# Changes to a nanobody interface with a RelE/ParE family toxin

The starting design was a 115-residue nanobody that sat against a type II toxin-antitoxin system RelE/ParE family toxin from Saprospirales, mainly through CDR2. All structures and binding outcomes described here were computed, and none came from an assay.

Target sequence: MALRLEWTERAIIHLEELLNYWEDRNASKTYSLKLYSWIQTALKLLSYYPKSGRKTDNKRLFKKTVKDYFIYYTFDTNTLTIIAIIDIRRDPEYLKKFENIKIRH

Starting nanobody: QVQLVESGGALVQPGGSLRLSCAASGFTVSKHTMRWYRQAPGKEREWVAGMFYLGDITSYEDSVKGRFTISRDDARNTVYLQMNSLKPEDTAVYYCNVDIGRDYWGQGTQVTVSS

Predicted complex (target, then binder):
């Protein structure tokens, strides 16, 4: 019943960057490993309940909040794809890139 | 000190399979995200697959999904790329990569898919 998780290269890079950020800032892996665990727990739940995240203006794109981050994802009948993991406080124009593609025709 | 050595490239027919190896030294593969890239003649080097260091997280370029599998053997400090259902479009030099403050690359291994 759980969807298979897939990761885009962008999402892996984002995960690396956010973990490295906290390790550098705190000079410790303590928080980064907790954050990683929280992200994994959220993704496990999403694999069973993919519609539990929030819809974005892009009808196929969903987001789920974990601490200071949006996890952007799509899904189909078999697979949940993690598209990006972005800081909630990121510049609004950057967030629009993943949430609202109205400027495209 | 960081070194990556790819091997396993060969000439194969379309539909064939190959397993590439990337032997690493100077660092522990299970502690870093490992990636495969490829470069066809006259084209830019392109990302093919990645394996994140924590958990069982892998990622693939769209054209290779379902055909290629990245894996690693921690005891041998080696990363693999299993390539199935090979197509002429997969012809390239394949490179292993790690970013440890900077990018490190192997010398590459040539894969040629030709009938």
């Amino acid at each position: 019943m759980a969807l298979r998780l897939e990761w885009t290269e962008r999402a892996i890079i984002h995960l690396e960057e956010l973990l490295n950020y906290w390790e550098d800032r705190n000079a410790s892996k303590t928080y980064s490993l907790k954050l990683y665990s929280w992200i994994q727990t959220a993704l496990k739940l999403l694999s069973y309940y993919p519609k539990s995240g929030r819809k974005t203006d892009n009808k196929r794109l969903f987001k789920k909040t974990v601490k200071d981050y949006f996890i952007y994802y799509t899904f189909d009948t078999n697979t949940l794809t993690i598209i990006a993991i972005i800081d909630i406080r990121r510049d609004p124009e950057y967030l629009k890139k993943f949430e609202n593609i109205k400027i495209r025709h | 000190q960081v070194q990556l050595v790819e091997s396993g490239g060969a000439l194969v027919q379309p539909g064939g399979s190959l397993r590439l190896s990337c032997a690493a030294s100077g660092f522990t593969v299970s502690k870093h995200t490992m990636r495969w890239y490829r470069q066809a003649p006259g084209k830019e080097r392109e990302w093919v697959a990645g394996m994140f260091y924590l958990g069982d997280i892998t990622s693939y370029e769209d054209s290779v999904k379902g055909r290629f599998t990245i894996s690693r053997d921690d005891a041998r400090n080696t990363v693999y790329l299993q390539m199935n259902s090979l197509k002429p479009e997969d012809t390239a030099v394949y490179y292993c990569n790690v970013d440890i403050g900077r990018d490190y690359w192997g010398q590459g291994t040539q894969v040629t898919v030709s009938s």

Residues were numbered sequentially along each chain, without an antibody scheme. In CDR2, Phe52, Leu54, Ile57 and Ser59 covered a largely hydrophobic target patch formed by Trp7, Ile12, Leu15, Leu19 and Tyr36. Thr33 and Arg35 of CDR1, with framework Trp47 and Lys65, met the target's acidic Glu6, Glu9 and Glu16. Each mutant was made from, and compared with, the incumbent, the best design so far.

## CDR2 and the hydrophobic patch

Leu54Ile changed a binder residue that lay against target Tyr36 and hydrogen-bonded to it through the backbone. Predicted affinity decreased sharply. Isoleucine still touched Tyr36 but lost the bond, perhaps because branching close to the backbone disturbed the loop.

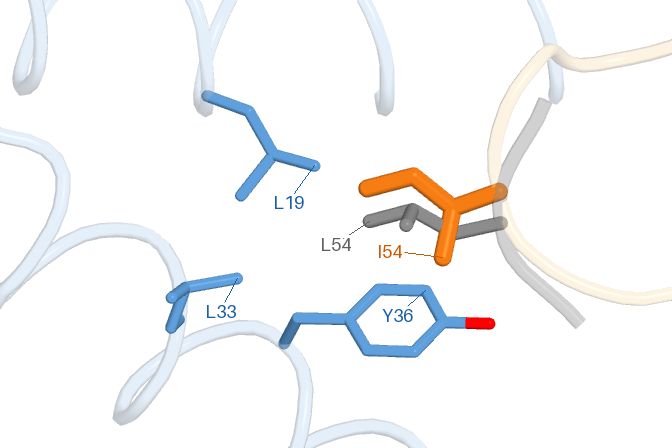
Leu54Ile near target Leu19, Leu33 and Tyr36, with the old side chain gray, the new one orange and target residues blue. Only one of the repeated predictions is pictured each time, with dashes for its possible hydrogen bonds; the description keeps to bonds found in a majority of the models.

Gly50Tyr put a ring where the binder had only grazed target Ile12. The mutant was expected to be a weaker binder. Tyrosine reached Ile12 and bonded to the target's Trp7 backbone. Other hydrogen bonds appeared too, but apparently could not offset losing the Arg35 salt bridge to target Glu16 and contacts with Tyr36.

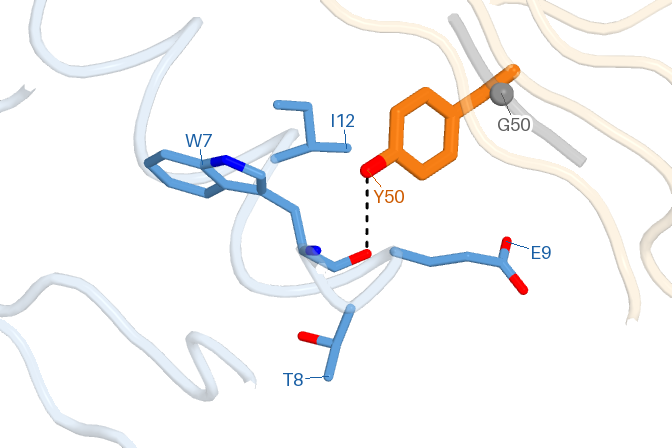
Gly50Tyr beside target Trp7, Thr8, Glu9 and Ile12.

Ser59Gly removed a side chain that touched target Trp7 and Ile12 and hydrogen-bonded to the backbone of Trp7 and Glu9. Predicted affinity increased, and this mutant became the incumbent. Glycine made little contact, but binder Tyr37 gained a hydrogen bond to target Glu9, and binder Lys65 settled against Glu6. The vacated space may have let the framework sit closer.

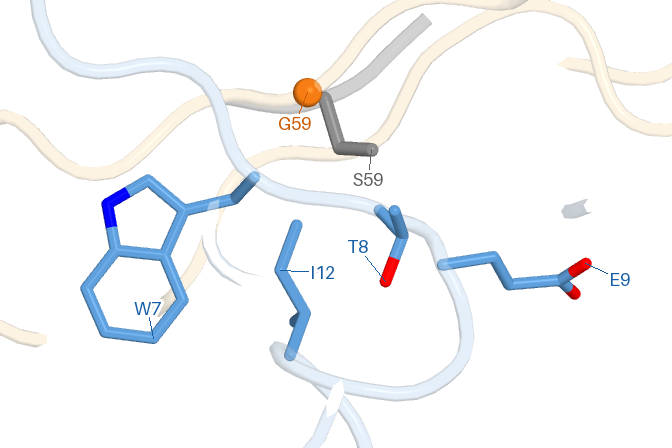
Ser59Gly with target Trp7, Thr8, Glu9 and Ile12.

Ile57Phe enlarged a residue resting on target Trp7 and Tyr36. A large decrease in predicted affinity followed. The mutant could not be placed reliably, so crowding between the rings was only a possible explanation.

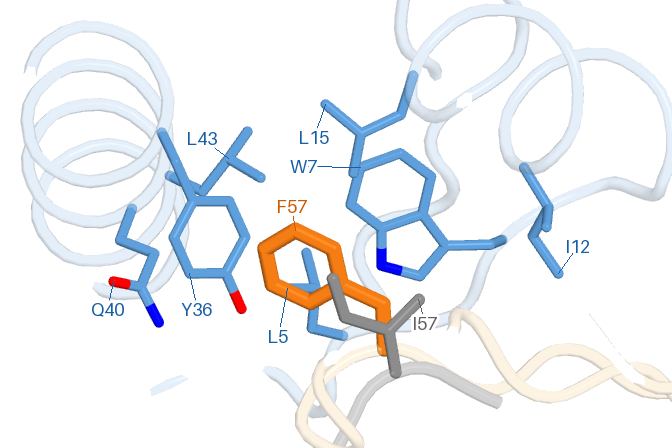
Ile57Phe amid target residues including Trp7, Tyr36 and Gln40.

## Around target Ile12 and Glu16

Thr33Ile removed the hydroxyl from a CDR1 residue that hydrogen-bonded to target Glu16. This was expected to be a much weaker binder. Isoleucine lay against Ile12 and Glu16 without the bond, and may have been too bulky for the site.

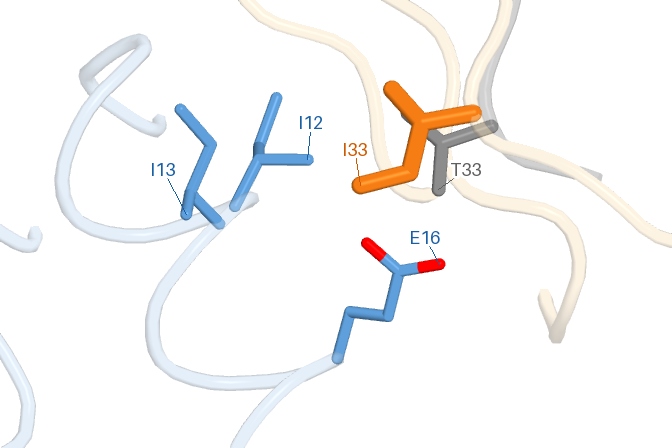
Thr33Ile facing target Ile12, Ile13 and Glu16.

Phe52Met replaced the ring spanning target Ile12, Leu15, Glu16 and Leu19. Predicted affinity fell steeply. Methionine kept all but Leu19, suggesting that a flexible chain covered this helix face less well than a broad ring.

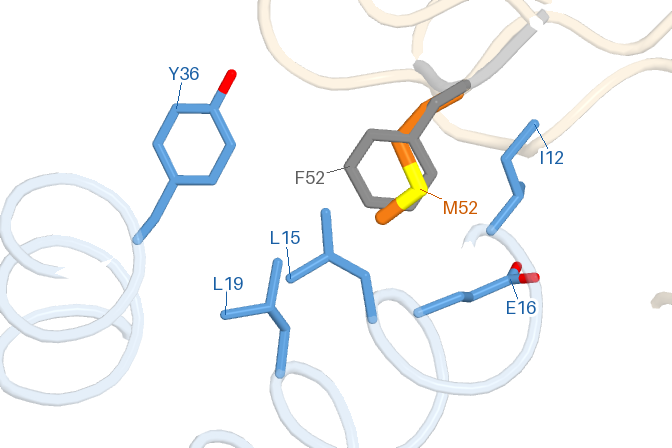
Phe52Met with target Ile12, Leu15, Glu16, Leu19 and Tyr36.

Gly59Met added a long side chain where glycine skimmed target Trp7 and Ile12. Modelled binding was far weaker. No dependable arrangement emerged, though the result fitted the idea that space here was tight.

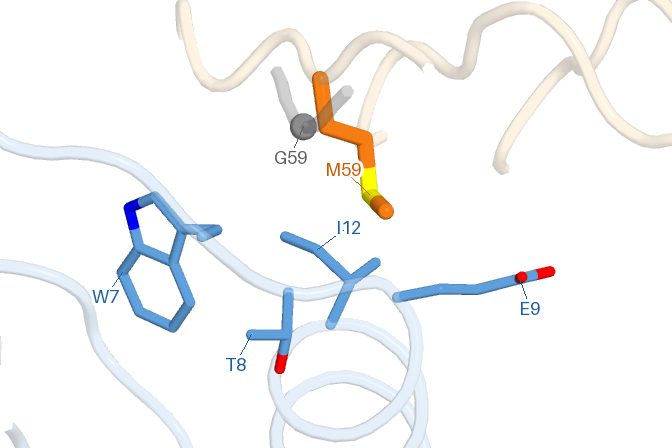
Gly59Met near target Trp7, Thr8, Glu9 and Ile12.

Thr33Val swapped the hydroxyl for a methyl on the residue bonded to target Glu16. The mutant was expected to be a stronger binder, and the change joined Ser59Gly in the incumbent. Valine rested on Glu16, and the backbone of binder Gly55 gained a hydrogen bond to target Tyr36. Since valine and isoleucine both gave up threonine's bond, size probably mattered more than polarity.

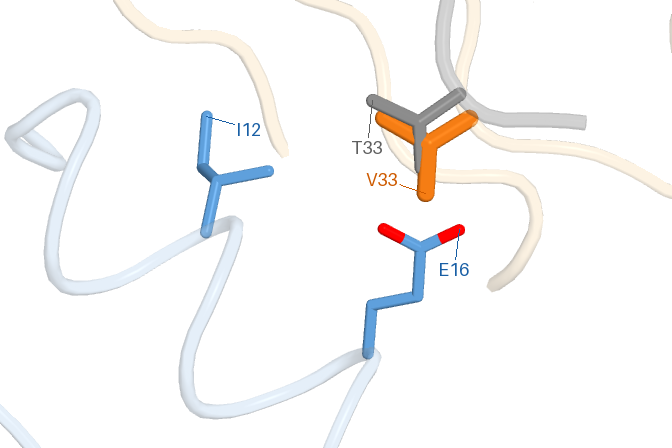
Thr33Val beside target Ile12 and Glu16.

## The rim and the CDR2 turn

His32Tyr altered a CDR1 residue with no persistent target contact. Predicted affinity was essentially unchanged, and the incumbent stayed. Tyrosine found no lasting partner either, which probably explained the indifference.

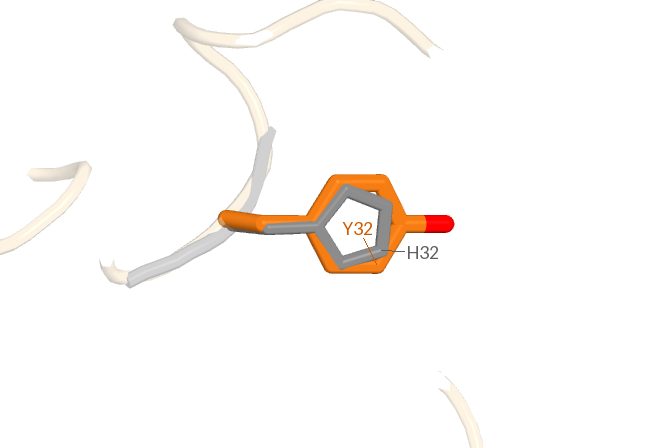
His32Tyr, with no target residue close enough to draw.

Tyr53Val removed a ring that only brushed target Leu19, Asn20 and Glu23. Predicted affinity dropped greatly. Valine made no lasting contact, and binder Leu54 and Gly55 lost their backbone bonds to target Tyr36, although binder Phe52 and Asp56 gained contacts with it. Tyr53 may have supported the loop's shape.

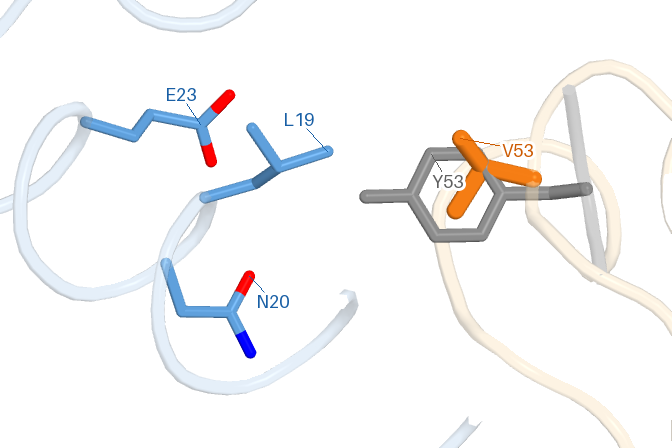
Tyr53Val near target Leu19, Asn20 and Glu23.

Gly55Tyr changed the glycine whose backbone bonded to target Tyr36. A much weaker binder was predicted. Its placement was uncertain, but the turn may have needed backbone angles that glycine adopts most easily.

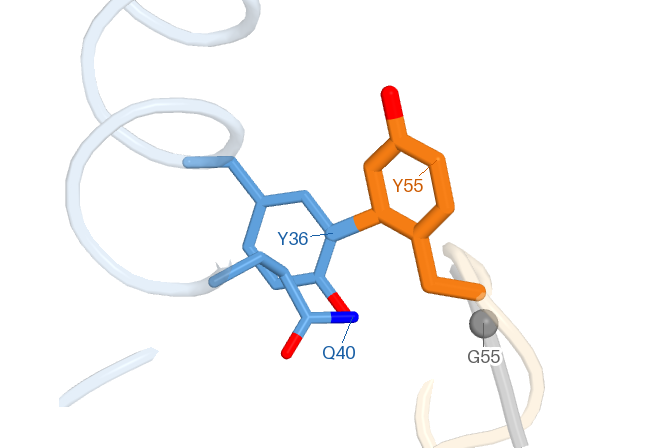
Gly55Tyr with target Tyr36 and Gln40.

## Charged residues of CDR1 and CDR3

Arg35Met and Asp99Asn were made together. Arg35 had formed a salt bridge with target Glu16, which Asp99 scarcely reached. Predicted affinity increased, and both changes were carried forward. Methionine lay against target Ile12 and Ile13, while asparagine remained marginal. Binder Tyr37, Trp47 and Asp62 gained packing against target Glu9, Thr8 and His105, respectively. Better hydrophobic coverage or less negative charge near Glu16 could have helped, but neither change was tested alone.

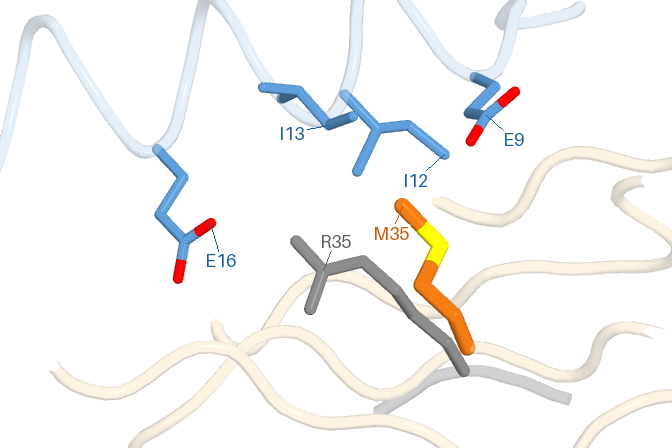
Arg35Met with target Glu9, Ile12, Ile13 and Glu16.

## CDR2 against the target helices

Phe52Asp was paired with Gly55Phe. In this incumbent, Phe52 covered target Leu15, Glu16 and Leu19, and Gly55 only grazed Tyr36. Predicted affinity decreased heavily, and no trustworthy pose was found. An acid near Glu16, a ring in the turn, or both could have been responsible.

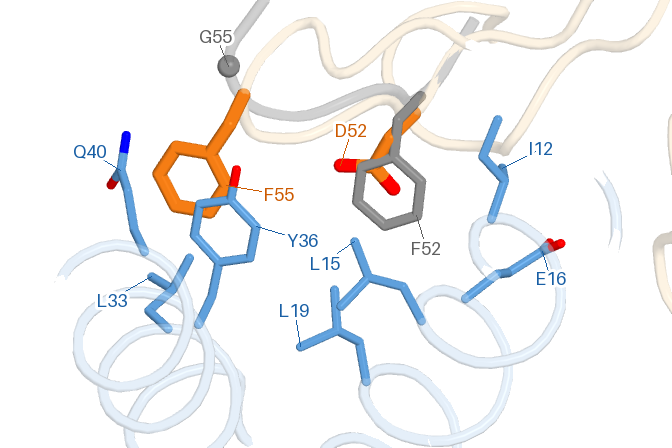
Phe52Asp and Gly55Phe amid target residues including Leu15, Glu16, Leu19 and Tyr36.

Gly55Leu changed just the glycine lightly touching target Tyr36. It was expected to bind far more weakly. Leucine made no sustained contact, so it probably restricted the turn while adding nothing to the interface.

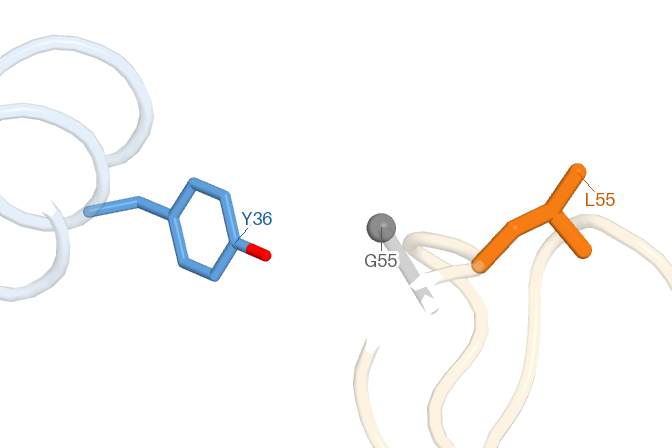
Gly55Leu beside target Tyr36.

Gly50Pro and Leu54Tyr replaced the glycine near target Ile12 and the leucine that held Tyr36 by packing and a backbone bond. The loss of predicted affinity was large. Proline met Ile12 and tyrosine met Tyr36, but the bond disappeared and the nanobody shifted. Binder Lys31 reached target Lys29, while binder Met35 left Ile13 and binder Tyr37 lost its bond to Glu9. Either change might have caused the displacement.

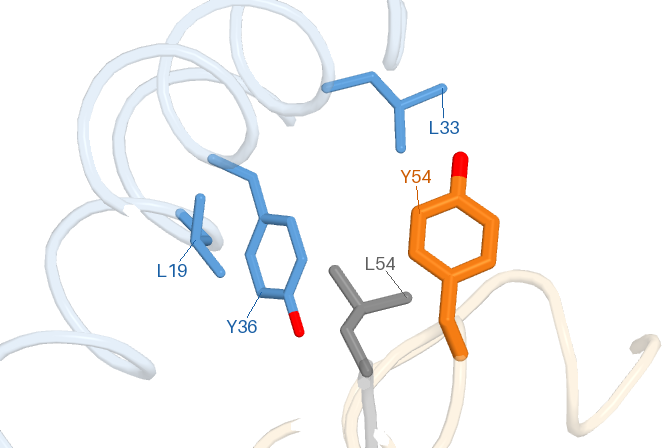
Leu54Tyr with target Leu19, Leu33 and Tyr36.

Phe52Leu put a smaller hydrophobic side chain in place of the ring on target Leu15, Glu16 and Leu19. This mutant was expected to be a far weaker binder. Leucine kept Leu15 and Glu16 and reached Tyr36, but like methionine it missed Leu19, suggesting that the ring's reach mattered.

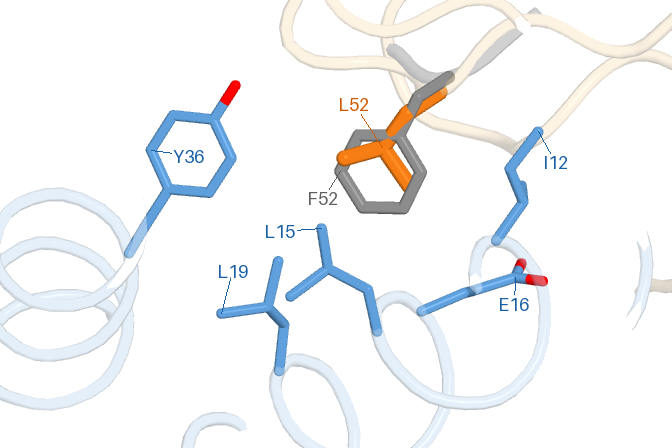
Phe52Leu facing target Ile12, Leu15, Glu16, Leu19 and Tyr36.

## Beside target Trp7

Gly59Tyr introduced a ring where glycine made faint contact with target Trp7 and Ile12. Predicted affinity decreased sharply. As with methionine, there was no reliable pose, consistent with too little room beside the target strand.

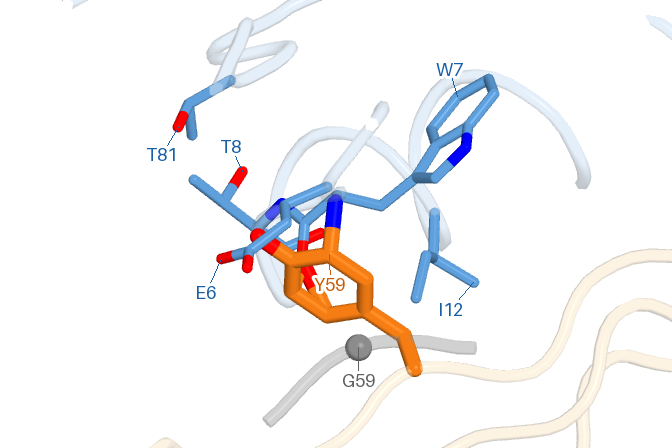
Gly59Tyr near target residues including Trp7, Thr8 and Ile12.

Ile57Asn placed an amide where isoleucine leaned on target Trp7 and Tyr36. The prediction was for a weaker binder. Asparagine still lay against Trp7 and hydrogen-bonded to Trp7, Tyr36 and Gln40, while binder Thr58 paired its backbone with that of Trp7. These bonds probably did not repay the cost of desolvating the amide and losing hydrophobic contact with Tyr36.

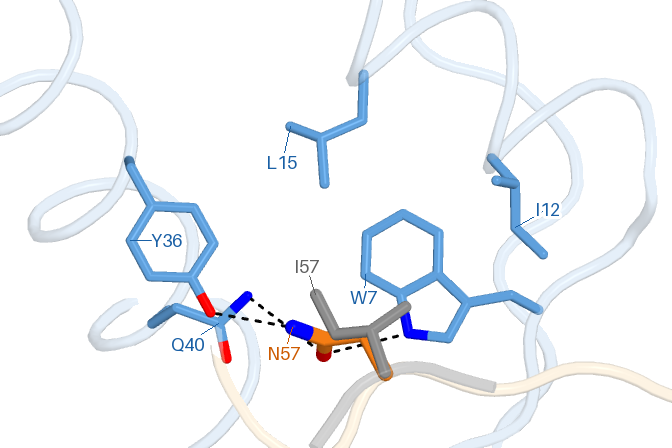
Ile57Asn among target residues including Trp7, Tyr36 and Gln40.

## The whole interface

The best design carried Thr33Val, Arg35Met, Ser59Gly and Asp99Asn. It was expected to be a much stronger binder than the start, and its interface was modelled with confidence.

Final nanobody: QVQLVESGGALVQPGGSLRLSCAASGFTVSKHVMMWYRQAPGKEREWVAGMFYLGDITGYEDSVKGRFTISRDDARNTVYLQMNSLKPEDTAVYYCNVNIGRDYWGQGTQVTVSS

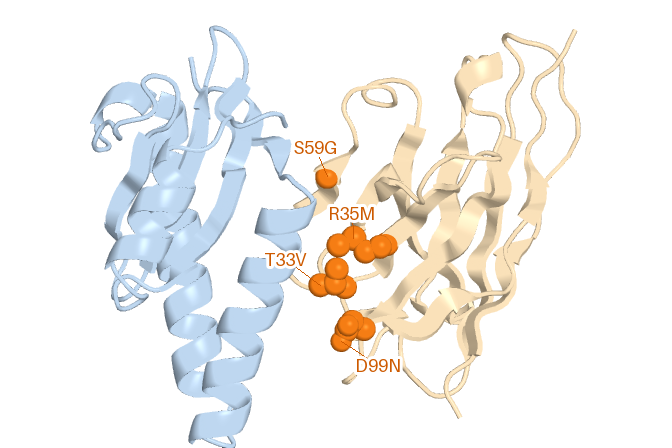
The final complex, with the target pale blue, the binder pale orange and the changed side chains as orange spheres.

The predictions favored a closely fitted hydrophobic center. That meant the binder's Phe52 ring across target Leu15, Glu16 and Leu19, Leu54 with its backbone bond on target Tyr36, and aliphatic Ile57 on target Trp7 and Tyr36. In CDR1 they favored compact Val33 on target Ile12 and Glu16, and Met35, tested only alongside Asn99, on Ile12 and Ile13. Around this center, framework Tyr37 and Trp47 met target Glu9, Asp62 met target His105, and Lys65 paired with target Glu6.

They also favored glycine at binder positions 50, 55 and 59, and keeping Tyr53 despite its sparse contacts. They disfavored extra bulk at 33, 57 or 59, loss of the ring at 52, branching near the backbone at 54, and trading hydrophobic packing at 57 for hydrogen bonds.